The target is a four helix bundle protein from unclassified Microcoleus.

Target sequence: MSHREQYIWQRGIYLCQLCYELTKSFHPSELYGITSQIRCASVSIPANIAEGYGRVTRQEYIRYLRIALGSLRELDTHLVISEKVGFAAL

Starting nanobody, numbered sequentially along the chain: EVQLVESGGGLVQPGGSLRLSCAASGSISSLYILAWYRQAPGKGRELVAGIYLLPIIKYADSVKGRFTISRDNAKNTLYLQMNSLRPEDTAVYYCAFEGILPLGGGPSDYWGQGTLVTVSS

The predicted pose of the binder on its target:
């Protein structure tokens, strides 16, 4: 694993931690709603980075990074929604 | 490629205020952590404030309640409003755009050259 790939994974882990911290304050009625969606998307980011790291070919590695990017963009959307409906404050 | 240019540093008395700006140029195709770091003489570089994804913003404990990080997407500019400045805030401040998932062939992280902030009476 190159230093860059390890750093990206660590960044993904920390983002996931921050998402769990943020969603602890959300109303319990969202536990299986937006809270679950945010946590699931956030976990998928470092998980797919790690899966790509184990691949033999560069093309397979990039495929898993694209999956992680999709999860990152989904997470970004959920966070925007959370702010706009008043679950999260800036 | 992204280039970052900081401005707004200078000499200020304790209790004063400064606003740092970081202008970004270039096309940005992936999500970045937008951050301010600082490095005091003889010390390592430390995170001051970072926008991970809105509304997720983190501050160093030493600056909470005094500093505010923000961005202007229309101007592609990151800001750090520094209030109630203390001598221990003296440092070179760096802007950083840290790629979360860079898929291109270029560098994943971009750094400015730094702007000096001196807090002294």
């Amino acid at each position: 694993m190159s230093h860059r790939e390890q750093y990206i994974w660590q960044r993904g882990i920390y983002l996931c931690q921050l998402c769990y911290e943020l969603t602890k304050s959300f109303h319990p009625s969202e536990l299986y709603g937006i809270t679950s969606q945010i946590r699931c998307a956030s976990v998928s980011i470092p998980a797919n980075i790690a899966e790509g790291y184990g691949r033999v070919t560069r093309q397979e590695y990039i495929r898993y990074l694209r999956i992680a990017l999709g999860s990152l963009r989904e997470l970004d959307t959920h966070l925007v929604i959370s702010e706009k409906v008043g679950f999260a404050a800036l | 490629e992204v280039q970052l240019v900081e401005s707004g540093g200078g000499l200020v008395q304790p209790g004063g205020s400064l606003r740092l700006s970081c202008a970004a140029s270039g096309s940005i195709s992936s999500l970045y952590i937008l951050a301010w770091y600082r490095q005091a003489p003889g010390k390592g570089r430390e995170l001051v404030a970072g926008i991970y994804l809105l509304p997720i913003i983190k501050y160093a404990d030493s600056v909470k309640g005094r500093f505010t990080i923000s961005r202007d997407n229309a101007k592609n500019t990151l800001y750090l409003q520094m209030n109630s400045l203390r001598p221990e805030d003296t440092a070179v401040y760096y802007c950083a755009f840290e790629g979360i998932l860079p898929l291109g062939g270029g560098p994943s992280d971009y750094w400015g050259q730094g702007t000096l902030v001196t807090v002294s009476s």

Every structure and binding outcome described here is a computational prediction, not a measurement.

The first step changes L to I at position 54 in the binder's CDR2, where leucine rests against target L90. Predicted binding is about the same, so the starting design remains the baseline. Isoleucine only grazes target L79, V80 and E83.

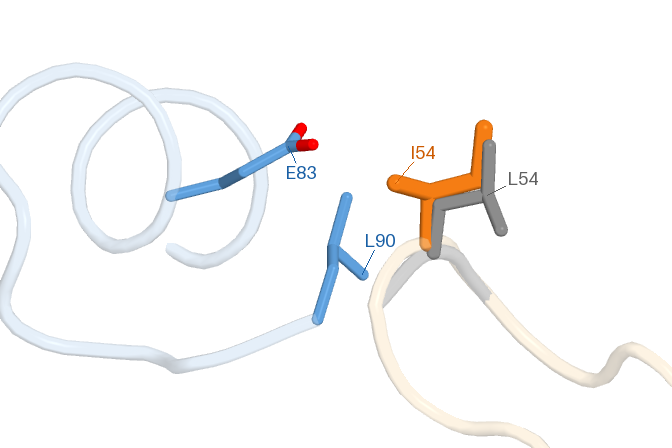
L to I at position 54 near target E83 and L90, with the old side chain gray, the new one orange and target residues blue. Each close-up shows one of several predicted models, with close polar atoms joined by dashes; only those that persist from model to model count as bonds in the text.

Next comes S to I at position 29 in CDR1, where serine brushes target R73. The variant ranks worse. Isoleucine finds no stable partner, and binder contacts with target R11, L15 and C19 disappear, suggesting an indirect cost.

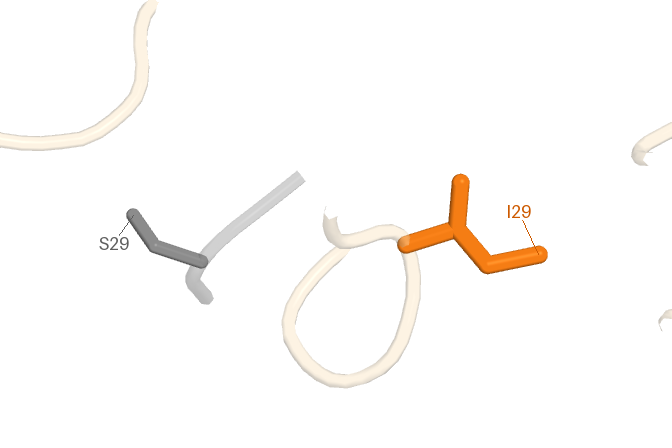
S to I at position 29, with no target residue close enough to draw.

In CDR3, L to V at position 101 shortens a side chain lying against target I49, A68, L69 and L72. This is predicted to bind better and becomes the baseline. Valine trades I49 for L65 and keeps the rest; its compact, branched shape may fit this hydrophobic patch more easily.

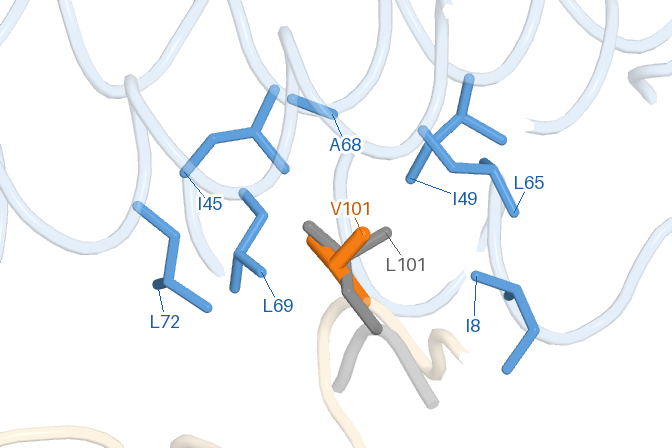
L to V at position 101, among target I49, L65, A68, L69 and L72.

P to A at position 55 removes a CDR2 proline touching target L22, L79 and A88. The predicted effect is positive, and the mutation joins the baseline. Alanine keeps only A88, but binder L53 reaches target L22, binder S29 hydrogen-bonds to target D76, and the backbone of binder G105 bonds to target R73. Removing the rigid ring may let the loops settle differently.

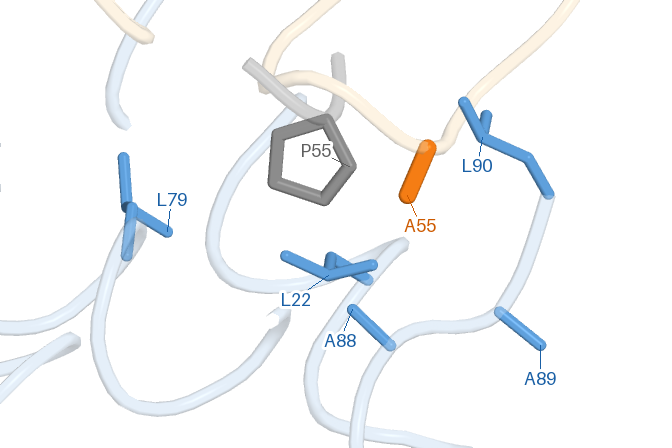
P to A at position 55, near target L22, L79 and A88.

The next step is L to V at position 54, whose leucine now lies against target E83. It ranks far worse. Valine meets target V80 instead, the binder shifts, and hydrogen bonds from binder S29 and S30 to target D76 are lost. Leucine's shape seems to help hold this arrangement.

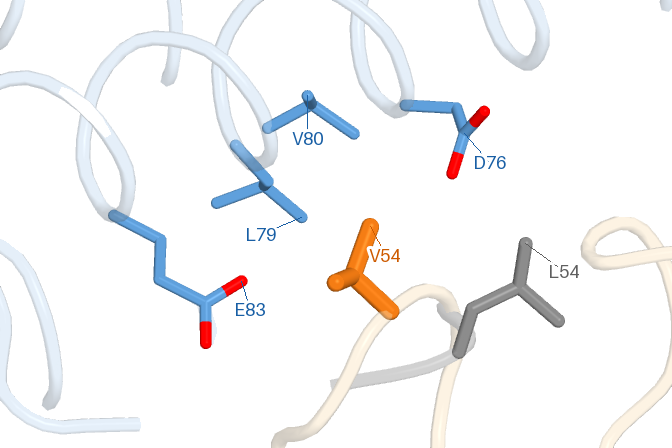
L to V at position 54, with target D76, L79, V80 and E83.

S to G at position 29 comes with I to N at position 100 in CDR3. The serine bonds to target D76; the isoleucine touches target L15 and bonds to R11 through its backbone. The pair is predicted to bind far worse. Neither new residue holds a contact and the pose moves, though either mutation could be responsible.

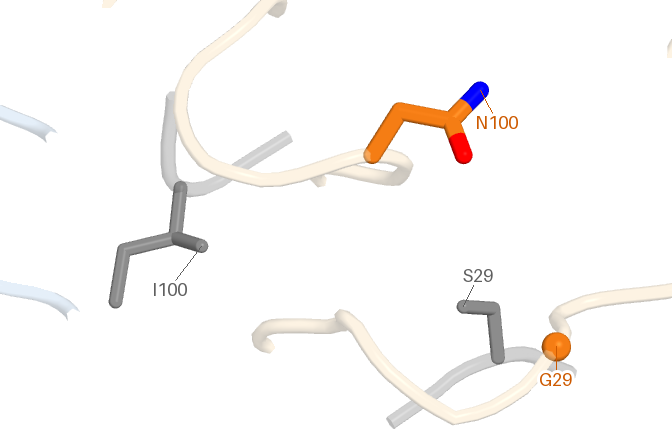
S to G at position 29 and I to N at position 100, with no target residue close enough to draw.

L to I at position 54 returns, this time replacing a leucine against target E83. The predicted effect is strongly negative. Isoleucine lies against target L79 and V80, and the binder shifts, again losing those CDR1 bonds to target D76. Since this mutation was neutral earlier, branching near the backbone probably conflicts specifically with the newer arrangement.

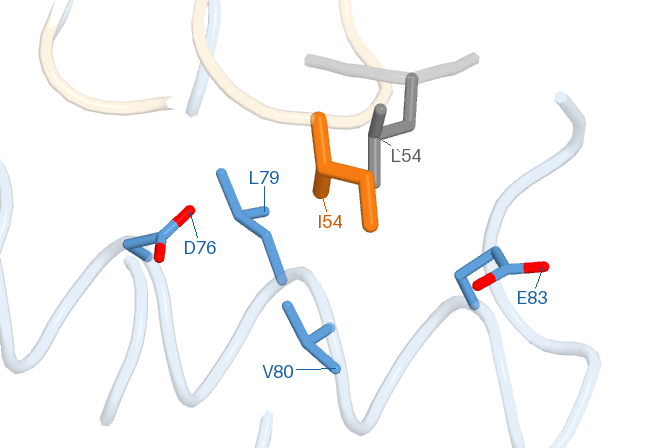
L to I at position 54, with target D76, L79, V80 and E83.

S to L at position 30 replaces a CDR1 serine that touches target L79 and bonds to D76 through both backbone and side chain. The ranking hardly moves, and the baseline stays. Leucine keeps the backbone bond and L79 while adding target V80, so the hydroxyl appears dispensable.

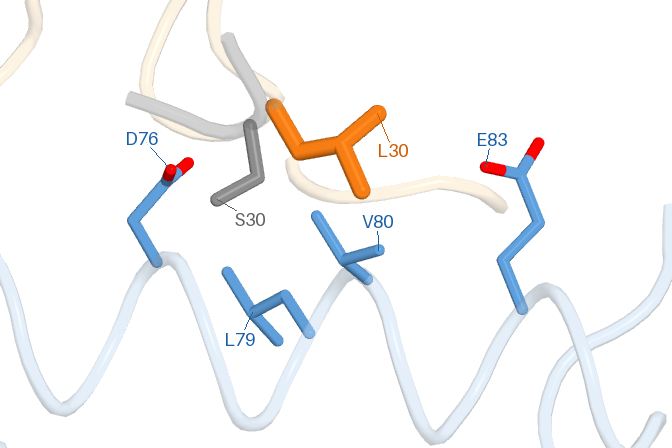
S to L at position 30, beside target D76, L79, V80 and E83.

S to N at position 30 is then combined with L to I at position 54, altering residues that contact target D76 and L79, and E83, respectively. The result ranks far worse. In a shifted pose, asparagine only skims target R73, while isoleucine meets L79 and V80. The isoleucine alone does similar damage, so little can be concluded about asparagine.

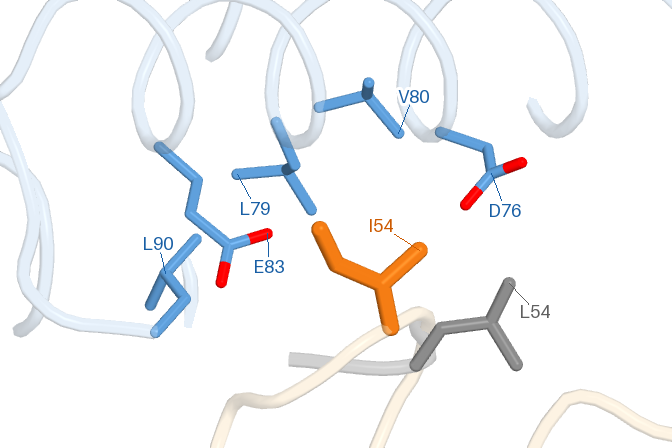
L to I at position 54, near target L79, V80 and E83.

I to W at position 33 in CDR1 accompanies A to W at position 55. The old residues graze target R11 and contact target A88, respectively. This variant is predicted to bind far worse. It has no reliable modelled placement, so crowding by either tryptophan is only a guess.

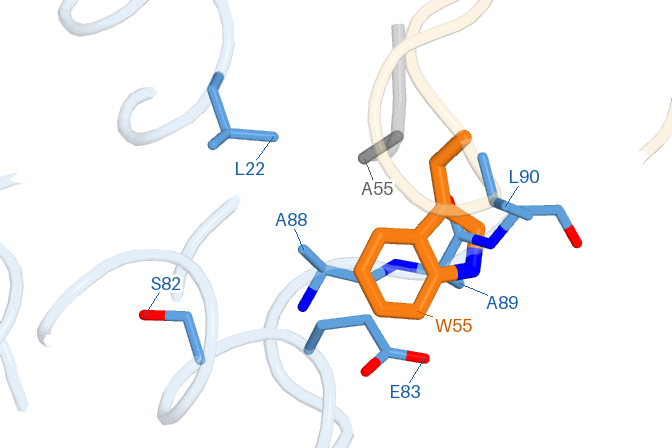
A to W at position 55, laid onto the baseline pose near target L22, E83 and A88.

Another step pairs S to R at position 30, beside target D76 and L79, with G to W at position 104, a CDR3 site grazing target L69. The predicted effect is negative. Arginine touches target L79 and V80 and forms a salt bridge with E83, but loses the D76 bonds; tryptophan still only grazes L69. The bridge may not repay the lost bonds, although the mutations cannot be separated.

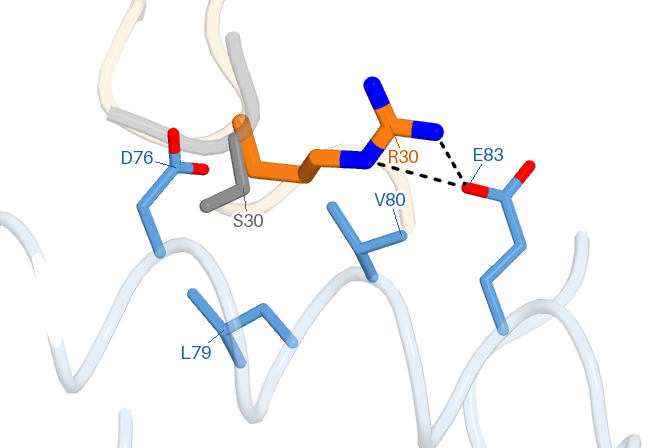
S to R at position 30, with target D76, L79, V80 and E83.

L to F at position 31 in CDR1 is tested with I to V at position 100. The leucine contacts target L72 and D76, the isoleucine target R11 and L15. Together they rank far worse. Neither replacement stays in contact, and the binder moves, losing CDR1 bonds to target D76. Hydrophobicity alone seems insufficient for at least one of these sites.

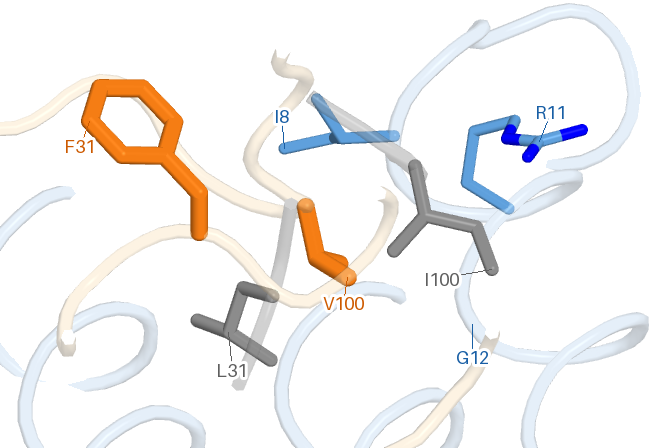
L to F at position 31 and I to V at position 100, with target I8, R11 and G12.

L to H at position 31 alters only the residue against target L72 and D76. The variant is predicted to bind far worse. Histidine makes no lasting contact, the pose shifts, and binder S29 and S30 release target D76. As with phenylalanine, a flat ring may fit poorly where leucine sits.

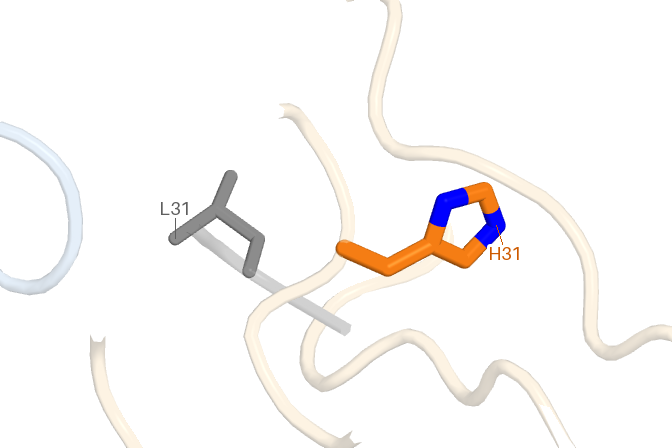
L to H at position 31, with no target residue close enough to draw.

V to I at position 101 enlarges a residue that now touches target R11 and L15. The predicted effect is negligible, leaving the baseline unchanged. Isoleucine contacts target I8, R11 and L72, while binder L103 loses target I8 and L69, so gains and losses may cancel.

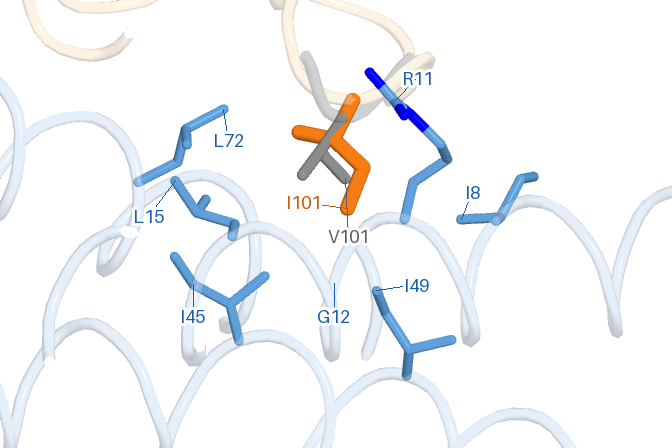
V to I at position 101, among target I8, R11, L15 and L72.

S to A at position 30 arrives with G to Y at position 99 in CDR3. The serine contacts target D76 and L79, whereas the glycine has no regular partner. The pair ranks better and becomes the baseline. Alanine keeps L79 and the backbone bond to D76; tyrosine makes no consistent contact. Binder L31 gains target L15 and L75, and binder V101 gains L72. Improved packing nearby may explain the result, but neither mutation can be credited alone.

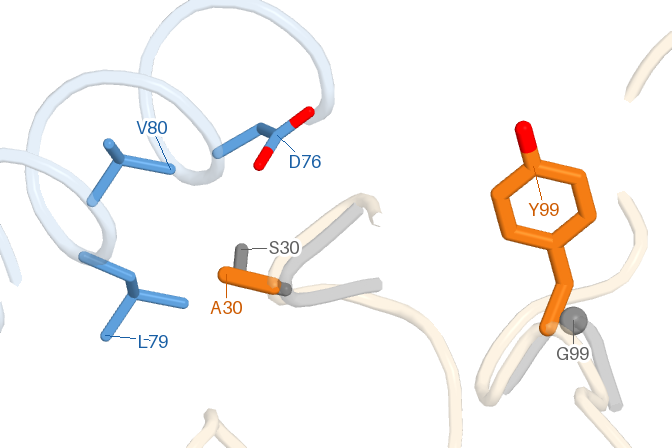
S to A at position 30 and G to Y at position 99, with target D76, L79 and V80.

I to N at position 100 now comes alone, at the residue touching target L15 and bonding to R11. The predicted effect is strongly negative. Asparagine retains both contacts, so those do not explain the drop, though the salt bridge from binder R71 to target E83 is lost. Placing a polar amide against L15 may be costly.

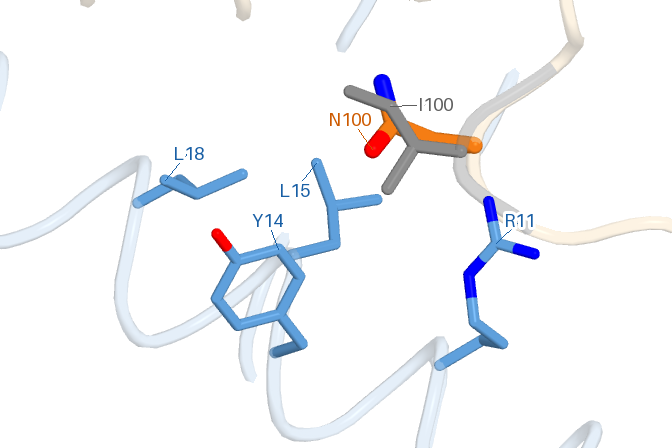
I to N at position 100, near target R11, Y14, L15 and L18.

A to L at position 30, beside target D76 and L79, is combined with V to I at position 101, against target R11, L15 and L72. The ranking is essentially unchanged, and neither is kept. Leucine gains target V80 but loses the D76 bond, while isoleucine trades L15 for I8. The added bulk seems merely to redistribute contacts.

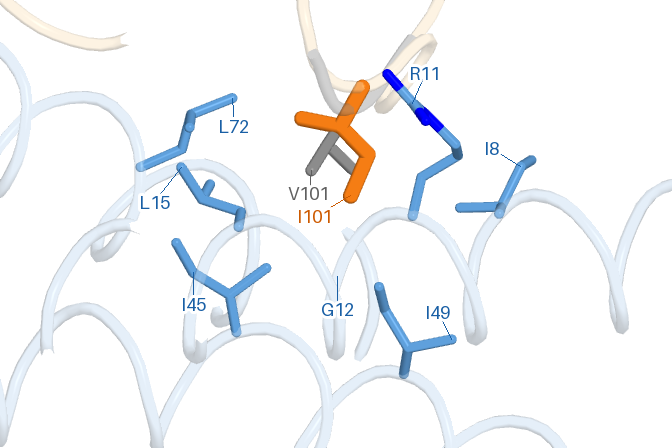
V to I at position 101, with target I8, R11, L15 and L72.

G to D at position 104 adds a charge where glycine skims target L69. Predicted binding stays level, and the baseline stands. Aspartate forms a salt bridge with target R4, but binder Y52 loses target Y14. A bridge exposed to water may offer little net gain.

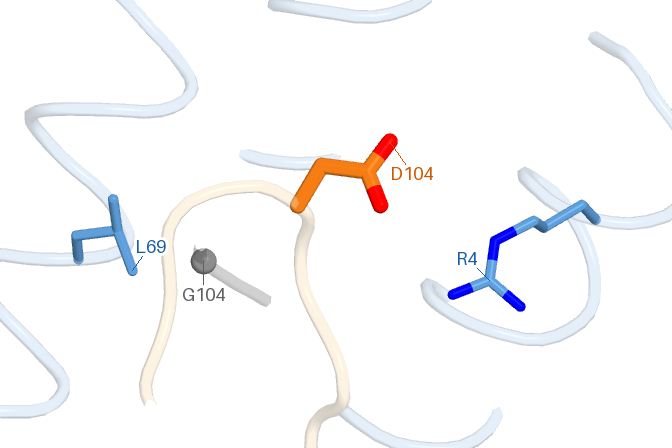
G to D at position 104, near target R4 and L69.

The best design carries A30, A55, Y99 and V101. It ranks far better than the start and has a confidently predicted interface.

Final sequence: EVQLVESGGGLVQPGGSLRLSCAASGSISALYILAWYRQAPGKGRELVAGIYLLAIIKYADSVKGRFTISRDNAKNTLYLQMNSLRPEDTAVYYCAFEYIVPLGGGPSDYWGQGTLVTVSS

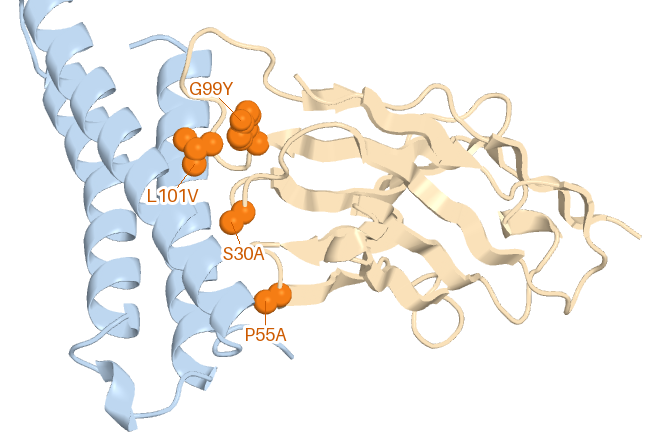
The final complex, with the target pale blue, the binder pale orange and the changed side chains as orange spheres.

The predictions favor aliphatic side chains across this target's leucine-rich helices. Binder L31 covers target L15, L72 and L75; I100 and V101 meet R11 and L15; and L103 reaches I8, I49, L65, A68, L69 and L72. In CDR2, binder Y52, L53 and I56 surround target L18, with L54 against V80 and E83 and a small alanine at position 55 against A88. Position 101 suits valine or isoleucine, while position 30 accepts alanine, serine or leucine.

Polar contacts border this surface: binder S29 and the backbone of A30 bond to target D76, the backbone of I100 bonds to target R11, and binder K58 and R71 pair with target E21 and E83. The predictions favor preserving these and avoiding isoleucine at position 29, rings at 31, valine or isoleucine at 54 in this arrangement, asparagine at 100, and tryptophans together at 33 and 55. Extra salt bridges at the rim show no predicted benefit in the variants tried.